# Fitting a nanobody to the loop and strands of MJ1325

How does a binder grip a surface that is polar in one place and oily in the next? This site on MJ1325, an uncharacterized helix-turn-helix transcriptional regulator from Methanocaldococcus jannaschii, sets a loop with exposed backbone beside strands bearing charged and aromatic side chains. A binder must cover the rings while compensating polar groups for the water they lose.

Target sequence: MEKYEKAAEIFKAFGDPTRLMILKLLAENGSMCVCKIIDELKKPQPTISHHLNILKKAGIVKARKEGTWNFYYIVDDRVKEIIKLVDEL

Starting nanobody: QLQLVESGGGLVQPGGSLRLSCEASGFISSKYDNYWYRQAPGKQRELVAFINWGGYTAYADSVKGRFTISRDNAKNTVYLQMNSLRPEDTAIYYCVTRKGMNPDGPSYWGKGTPVTVSS

The two are predicted to dock like this:
């Protein structure tokens, strides 16, 4: 039961078009700075930051700060497999 | 053991160009991200260029438009093309590699290649 409650929270975090696009970008390309994610998706910075925070709180991505650089990356290879399946829909 | 070897540094006049190379041995996969850092004497080390394993690039403001990072996966080599060099670019340049999936894990550093820009 606890396993499915945790899984449901993860799938709720996937349940947004912008978050799926963020995850696809990270899954295909590796860690990225926030500025590059904004540039690729052509969405406002507050929108991207909001979605990254949701993914981070769900444990799907982590942030790494390097000076003024903010990088995000996927922490679990299984997320990448889910994104591959999404692309096949 | 993954090893990184930089080359291409040297003495150059202001306005000149250099191309740094970083060859990796024991590269595990194309899922590594590559970085160029520099450190001038008495200064903190700074990240100047980044390329992720998917090929996306980013640059520090101080080098945008002058430096270009690139990678040749077939040769396991990362390049930094440095144009319009200024005395402020004088530093030891380090090639760094981290796993794209776990960049909080170990990083692999080259020994550094010195670049001196002097009139």
């Amino acid at each position: 039961m606890e396993k499915y409650e945790k899984a449901a929270e993860i799938f709720k975090a996937f349940g947004d078009p912008t978050r799926l696009m963020i995850l696809k970008l990270l899954a295909e390309n590796g860690s990225m700075c926030v500025c590059k994610i904004i540039d690729e998706l052509k969405k406002p910075q507050p929108t991207i930051s909001h979605h990254l925070n949701i993914l981070k709180k769900a444990g799907i991505v982590k942030a790494r700060k390097e000076g003024t650089w903010n990088f995000y990356y996927i922490v679990d290879d299984r997320v990448k497999e889910i994104i591959k399946l999404v692309d096949e829909l | 053991q993954l090893q990184l070897v930089e080359s291409g540094g040297g003495l150059v006049q202001p306005g000149g160009s250099l191309r740094l190379s970083c060859e990796a041995s024991g590269f595990i996969s194309s899922k590594y991200d590559n970085y160029w850092y520099r450190q001038a004497p008495g200064k903190q080390r700074e990240l100047v260029a980044f390329i992720n394993w998917g090929g996306y690039t980013a640059y520090a403001d101080s080098v945008k438009g002058r430096f270009t990072i690139s990678r040749d996966n077939a040769k396991n080599t990362v390049y930094l093309q440095m144009n319009s060099l200024r005395p402020e670019d004088t530093a030891i340049y380090y090639c760094v590699t981290r796993k794209g999936m776990n960049p909080d894990g170990p990083s692999y550093w080259g020994k550094g290649t010195p670049v001196t820009v002097s009139s």

Every structure and binding effect described here is predicted by computation, not measured. Residues are numbered sequentially along each chain, without an antibody numbering scheme. Each round mutates the parent sequence, the best nanobody so far; CDR1, CDR2 and CDR3 are its variable loops.

## CDR2 and its neighbours

Round 1. What do N52S and G54M in CDR2 do alongside N102L in CDR3?

Result: Predicted binding is about the same, so the parent stays. Serine keeps a hydrogen bond to the backbone of target N29 but loses the one to S31, while methionine lies against target E28 and N29. These changes may offset each other. Position 102 has no steady contact either way.

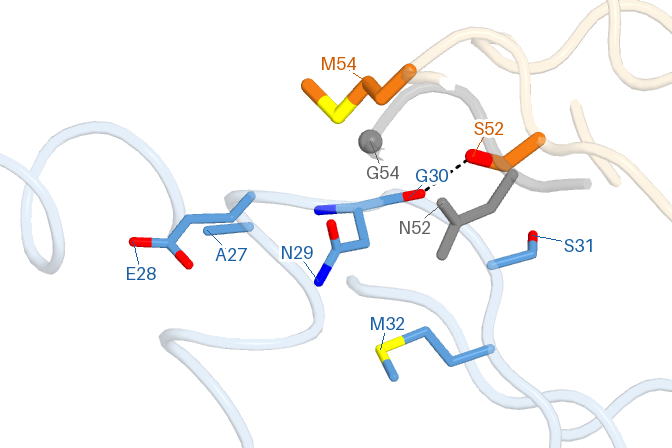
N52S and G54M near target E28, N29 and S31, with old side chains gray, new ones orange and target residues blue. In every panel, a dashed line is a polar contact in that particular model; some don't hold up in repeat predictions, and the text doesn't count them.

Round 2. What if W53Y exchanges one aromatic side chain for another?

Result: The modelled interaction hardly changes, and tryptophan stays. It rests along target A27 through G30; tyrosine covers less of that stretch but hydrogen-bonds to target K80 and the A27 and G30 backbone, perhaps an even trade.

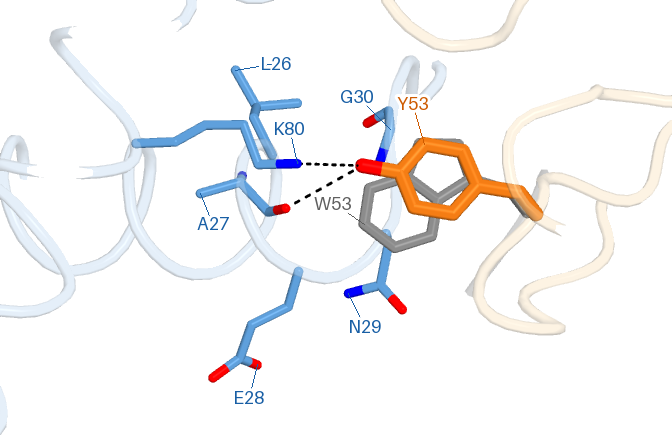
W53Y beside target A27 through G30 and K80.

Round 3. Does removing a hydroxyl with Y59F matter?

Result: Predicted binding holds level, and the mutation is dropped. Either ring only grazes target W69, suggesting that the hydroxyl contributes little.

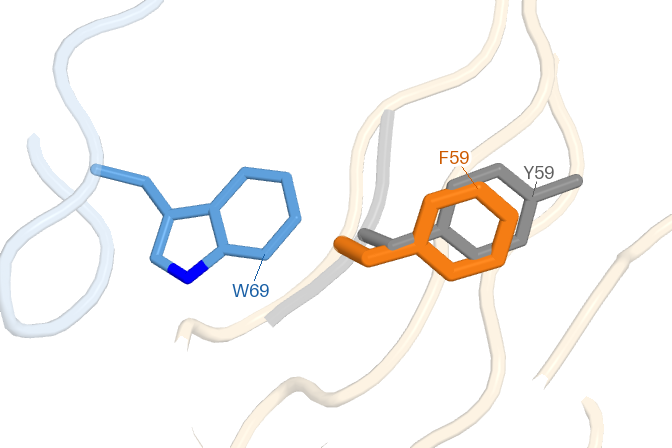
Y59F near target W69.

## CDR3 and CDR2 across the strands and loop

Round 4. How does P103I in CDR3 fare?

Result: It is predicted to bind about equally, leaving the parent in place. Proline sits against target R64 and Y73. Isoleucine also reaches target F71 and makes a backbone hydrogen bond to R64, but binder Y35 loses its bond to that arginine.

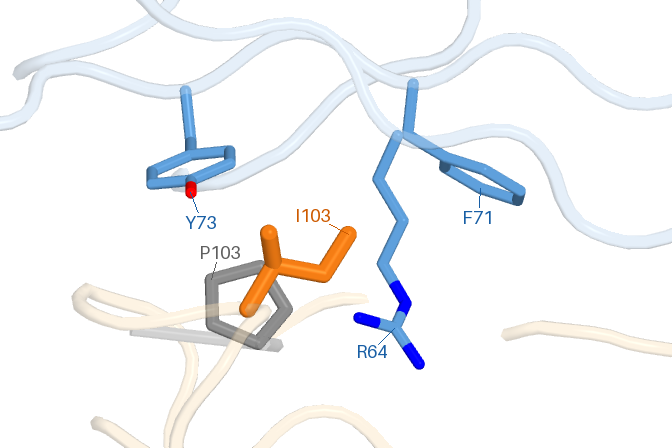
P103I among target R64, F71 and Y73.

Round 5. What about G54S together with P103Y?

Result: Predicted binding is weaker, and both are discarded. In the parent, G54 shares a backbone hydrogen bond with target N29, and P103 touches target R64 and Y73. The mutant cannot be placed reliably, so contacts offer no explanation.

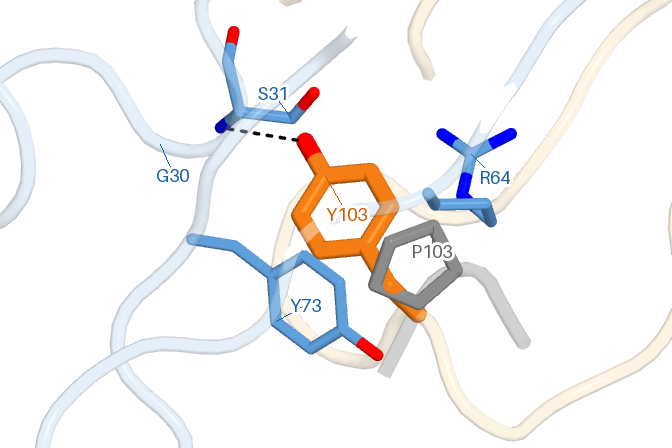
P103Y near target S31, R64 and Y73.

Round 6. What happens when CDR3 takes G100T, M101Y and D104V?

Result: The modelled interaction gets slightly weaker, so the parent stands. Originally, G100 skims the target, M101 leans on target K80 and D104 hydrogen-bonds to target Y73. Valine's side chain cannot make that bond, but with an uncertain pose the cause remains open.

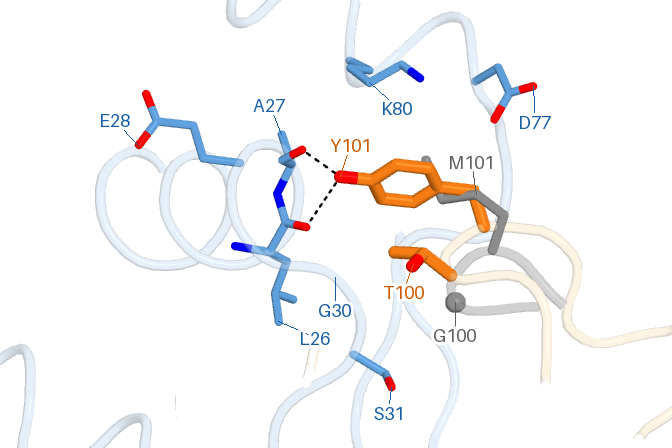
G100T and M101Y near target S31, D77 and K80.

## CDR2 at the target's loop

Round 7. What does the smaller ring of W53H do?

Result: Predicted binding is essentially unchanged, and tryptophan remains. Histidine merely brushes target E28 through G30, where tryptophan made fuller contact, so that packing seems dispensable.

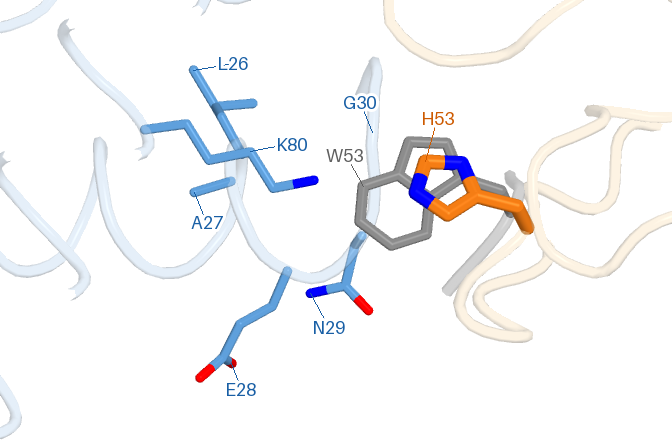
W53H beside target E28, N29 and G30.

Round 8. How does N52S behave when joined by G54A and M101L?

Result: The trio is predicted to boost binding slightly and becomes the parent sequence. Alanine rests on target N29, replacing glycine's backbone bond. S52 loses asparagine's hydrogen bonds, and L101 scarcely reaches target K80. Elsewhere, binder Y35 meets target E66, and P103 gains a backbone bond to target R64. No single mutation can claim the gain.

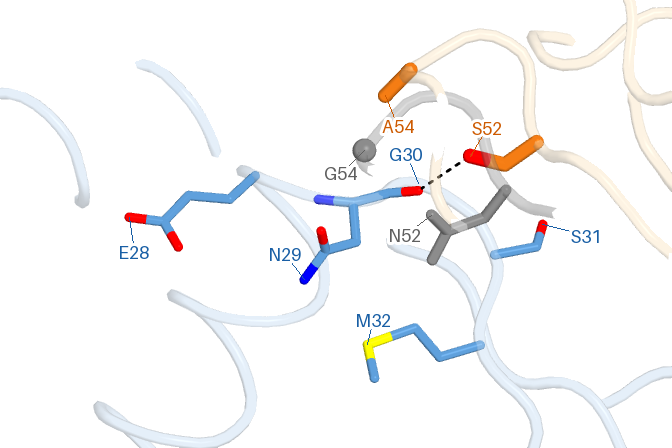
N52S and G54A around target N29 and S31.

Round 9. Suppose A54L enlarges one side chain while Y56S shrinks another: what follows?

Result: Predicted binding is far stronger, and both mutations enter the parent. Each position still touches target N29, while serine gives up tyrosine's contacts with target M32 and K36. Leucine may cover N29 more fully and serine may relieve crowding, but the contacts alone do not explain so large a gain.

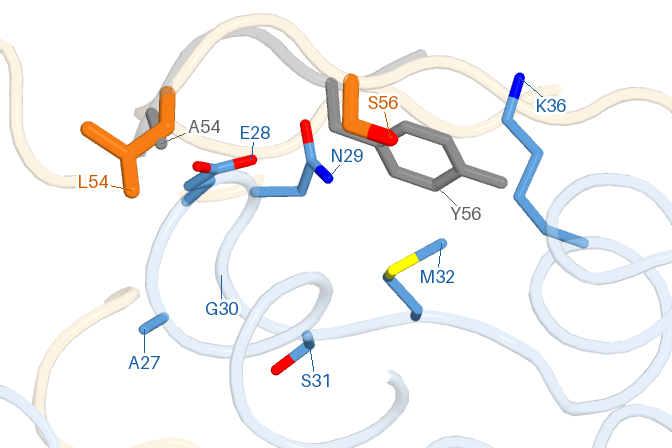
A54L and Y56S near target N29, M32 and K36.

## The charged strands and their surroundings

Round 10. What comes of combining W53Y with two acids, N102D and P103E?

Result: The modelled interaction stays much the same, and none is kept. Glutamate preserves proline's backbone bond to target R64, adding a salt bridge there and a hydrogen bond to target S31. The cost of shedding water may cancel those gains. Positions 53 and 102 remain largely out of contact.

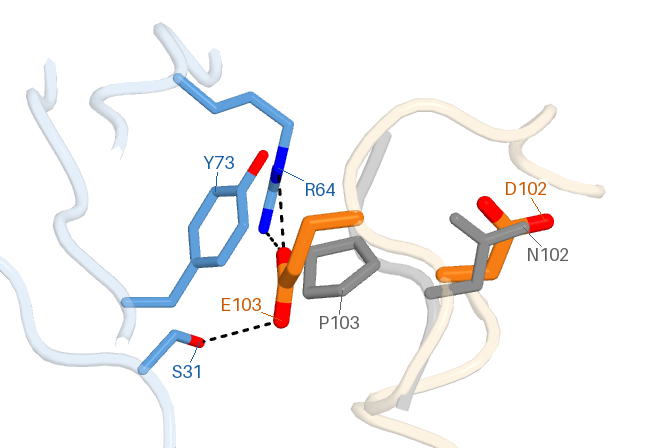
N102D and P103E with target S31, R64 and Y73.

Round 11. And if CDR3 receives P103M and D104Q?

Result: This design is predicted to bind worse and is set aside. Methionine adds contacts with target S31 and F71, but glutamine loses aspartate's salt bridge to target K62 and hydrogen bond to Y73. Binder Y35 and Y37 also lose hydrogen bonds. The polar losses plausibly outweigh the extra packing.

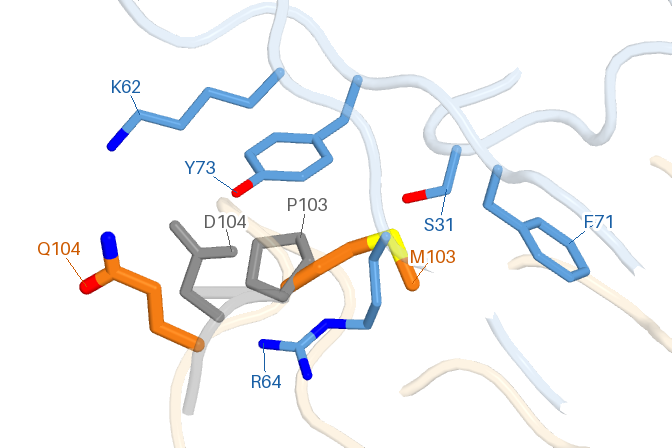
P103M and D104Q near target K62, R64 and Y73.

Round 12. Where do Y35N, S56Y and D104N lead?

Result: Predicted binding is far weaker, so the parent is retained. No trustworthy pose emerges. The mutations remove a tyrosine that engages target R64 and E66, restore bulk beside target N29 and neutralize the partner of target K62. Any of these could contribute.

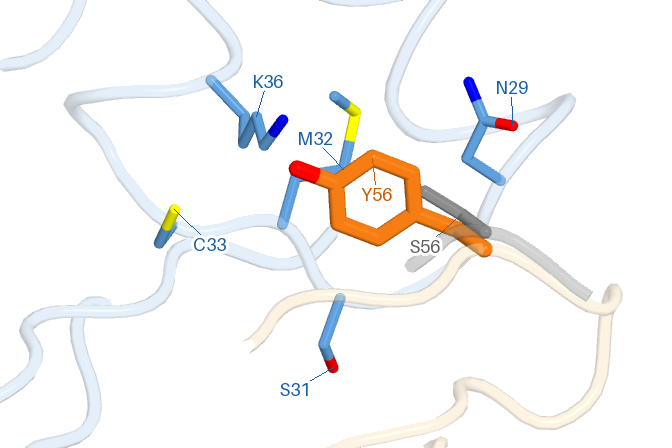
S56Y near target N29, M32 and K36.

## CDR1 and CDR2

Round 13. What does N34S do alone in CDR1?

Result: The modelled interaction gets slightly stronger, and S34 joins the parent. Neither residue steadily contacts the target. Binder F50 now meets target S31, so the effect may be indirect.

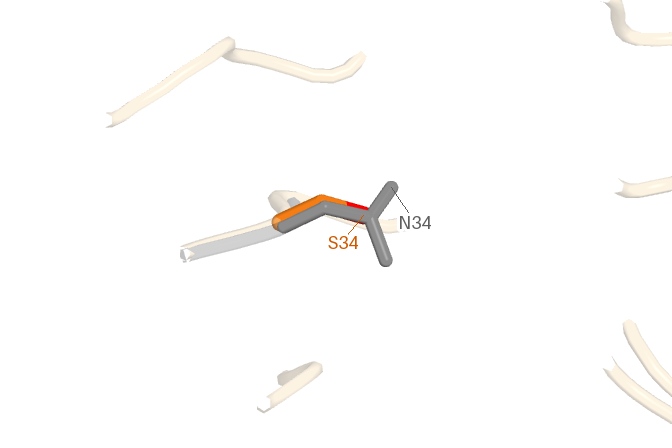
N34S, with no target residue close enough to draw.

Round 14. What happens with L54A on its own?

Result: It is predicted to diminish binding slightly, so leucine stays. Both side chains touch target N29, and the larger probably covers it better. So modest a difference suggests that Y56S supplies much of the gain in round 9.

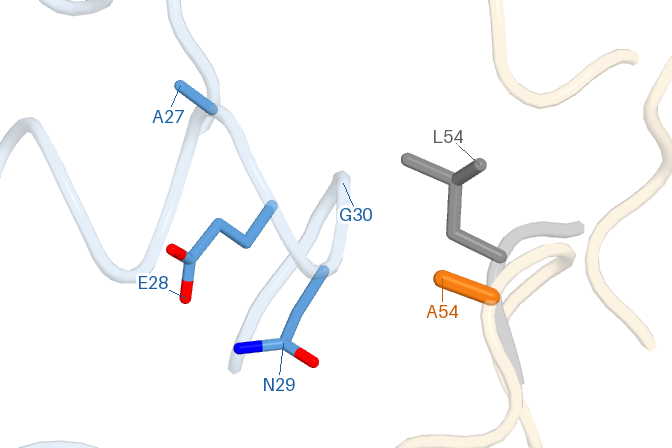
L54A beside target E28 and N29.

Round 15. How does CDR2 respond to S56E with A58W?

Result: The design is predicted to bind far worse and is discarded. In the parent, S56 sits against target N29 and A58 against target W69. Larger residues might crowd these spots, although the mutant's placement is too uncertain to tell.

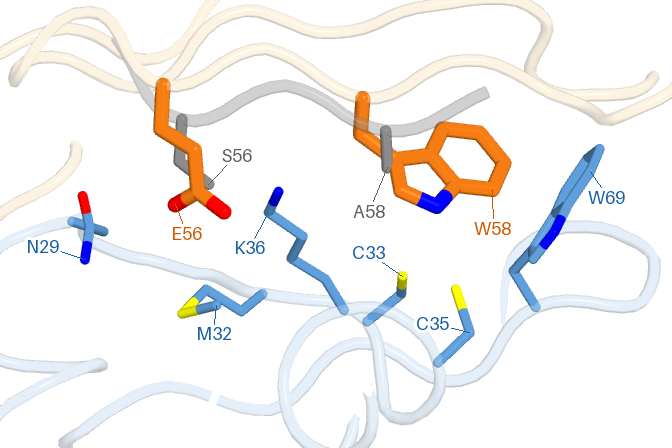
S56E and A58W near target N29, K36 and W69.

## CDR3 among the target's charges

Round 16. What if R98Y removes a positive charge and P103E adds a negative one?

Result: Predicted binding barely moves, and the parent holds. R98 lies near like-charged target R64 but forms a salt bridge with E66; tyrosine touches both and hydrogen-bonds to E66. E103 pairs with target K62, while proline's backbone bond and binder Y35's bond to target R64 disappear. Gains and losses apparently balance.

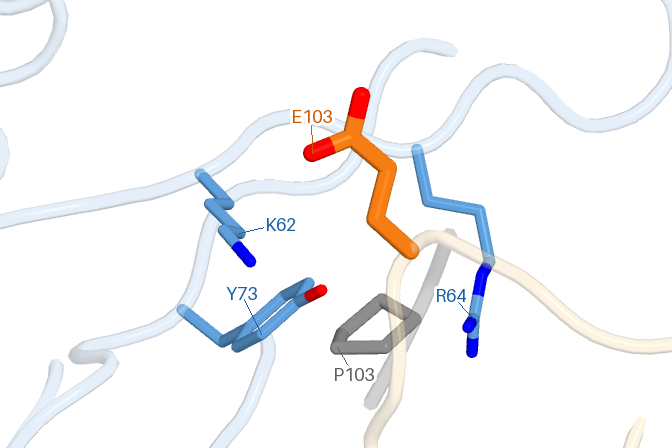
P103E near target K62, R64 and Y73, with the old binder laid onto the new pose.

## The whole interface

The best design comes from round 13. It carries N34S, N52S, G54L, Y56S and M101L and is predicted to bind far better than the start, with moderate confidence in the modelled interface.

Final sequence: QLQLVESGGGLVQPGGSLRLSCEASGFISSKYDSYWYRQAPGKQRELVAFISWLGSTAYADSVKGRFTISRDNAKNTVYLQMNSLRPEDTAIYYCVTRKGLNPDGPSYWGKGTPVTVSS

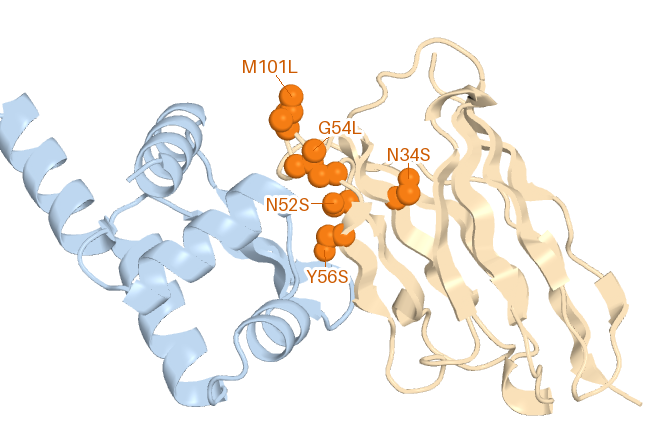
The final complex, with the target pale blue, the binder pale orange and side chains that differ from the start as orange spheres.

What does this target want? Around target N29, the predictions favor leucine at binder position 54 and, less directly, a small residue such as serine at 56, with S52 bonding to the loop's backbone. Serine at 34 helps slightly without steady contact.

On the strands, binder L47, F50 and A58 provide a nonpolar surface for target W69 and F71, while Y35, Y37 and R98 engage target R64 or E66. These roles rest mainly on modelled contacts. An acid at binder 104 appears to suit target K62 and Y73: every design replacing it has weaker predicted binding, though none changes it alone.

Binder position 53 accepts other rings, and 103 tolerates isoleucine or glutamate without evident benefit. The predictions discourage bulk at 56 and 58 and the loss of Y35 or D104, all judged from combined mutations, and added contacts alone do not reliably bring stronger predicted binding.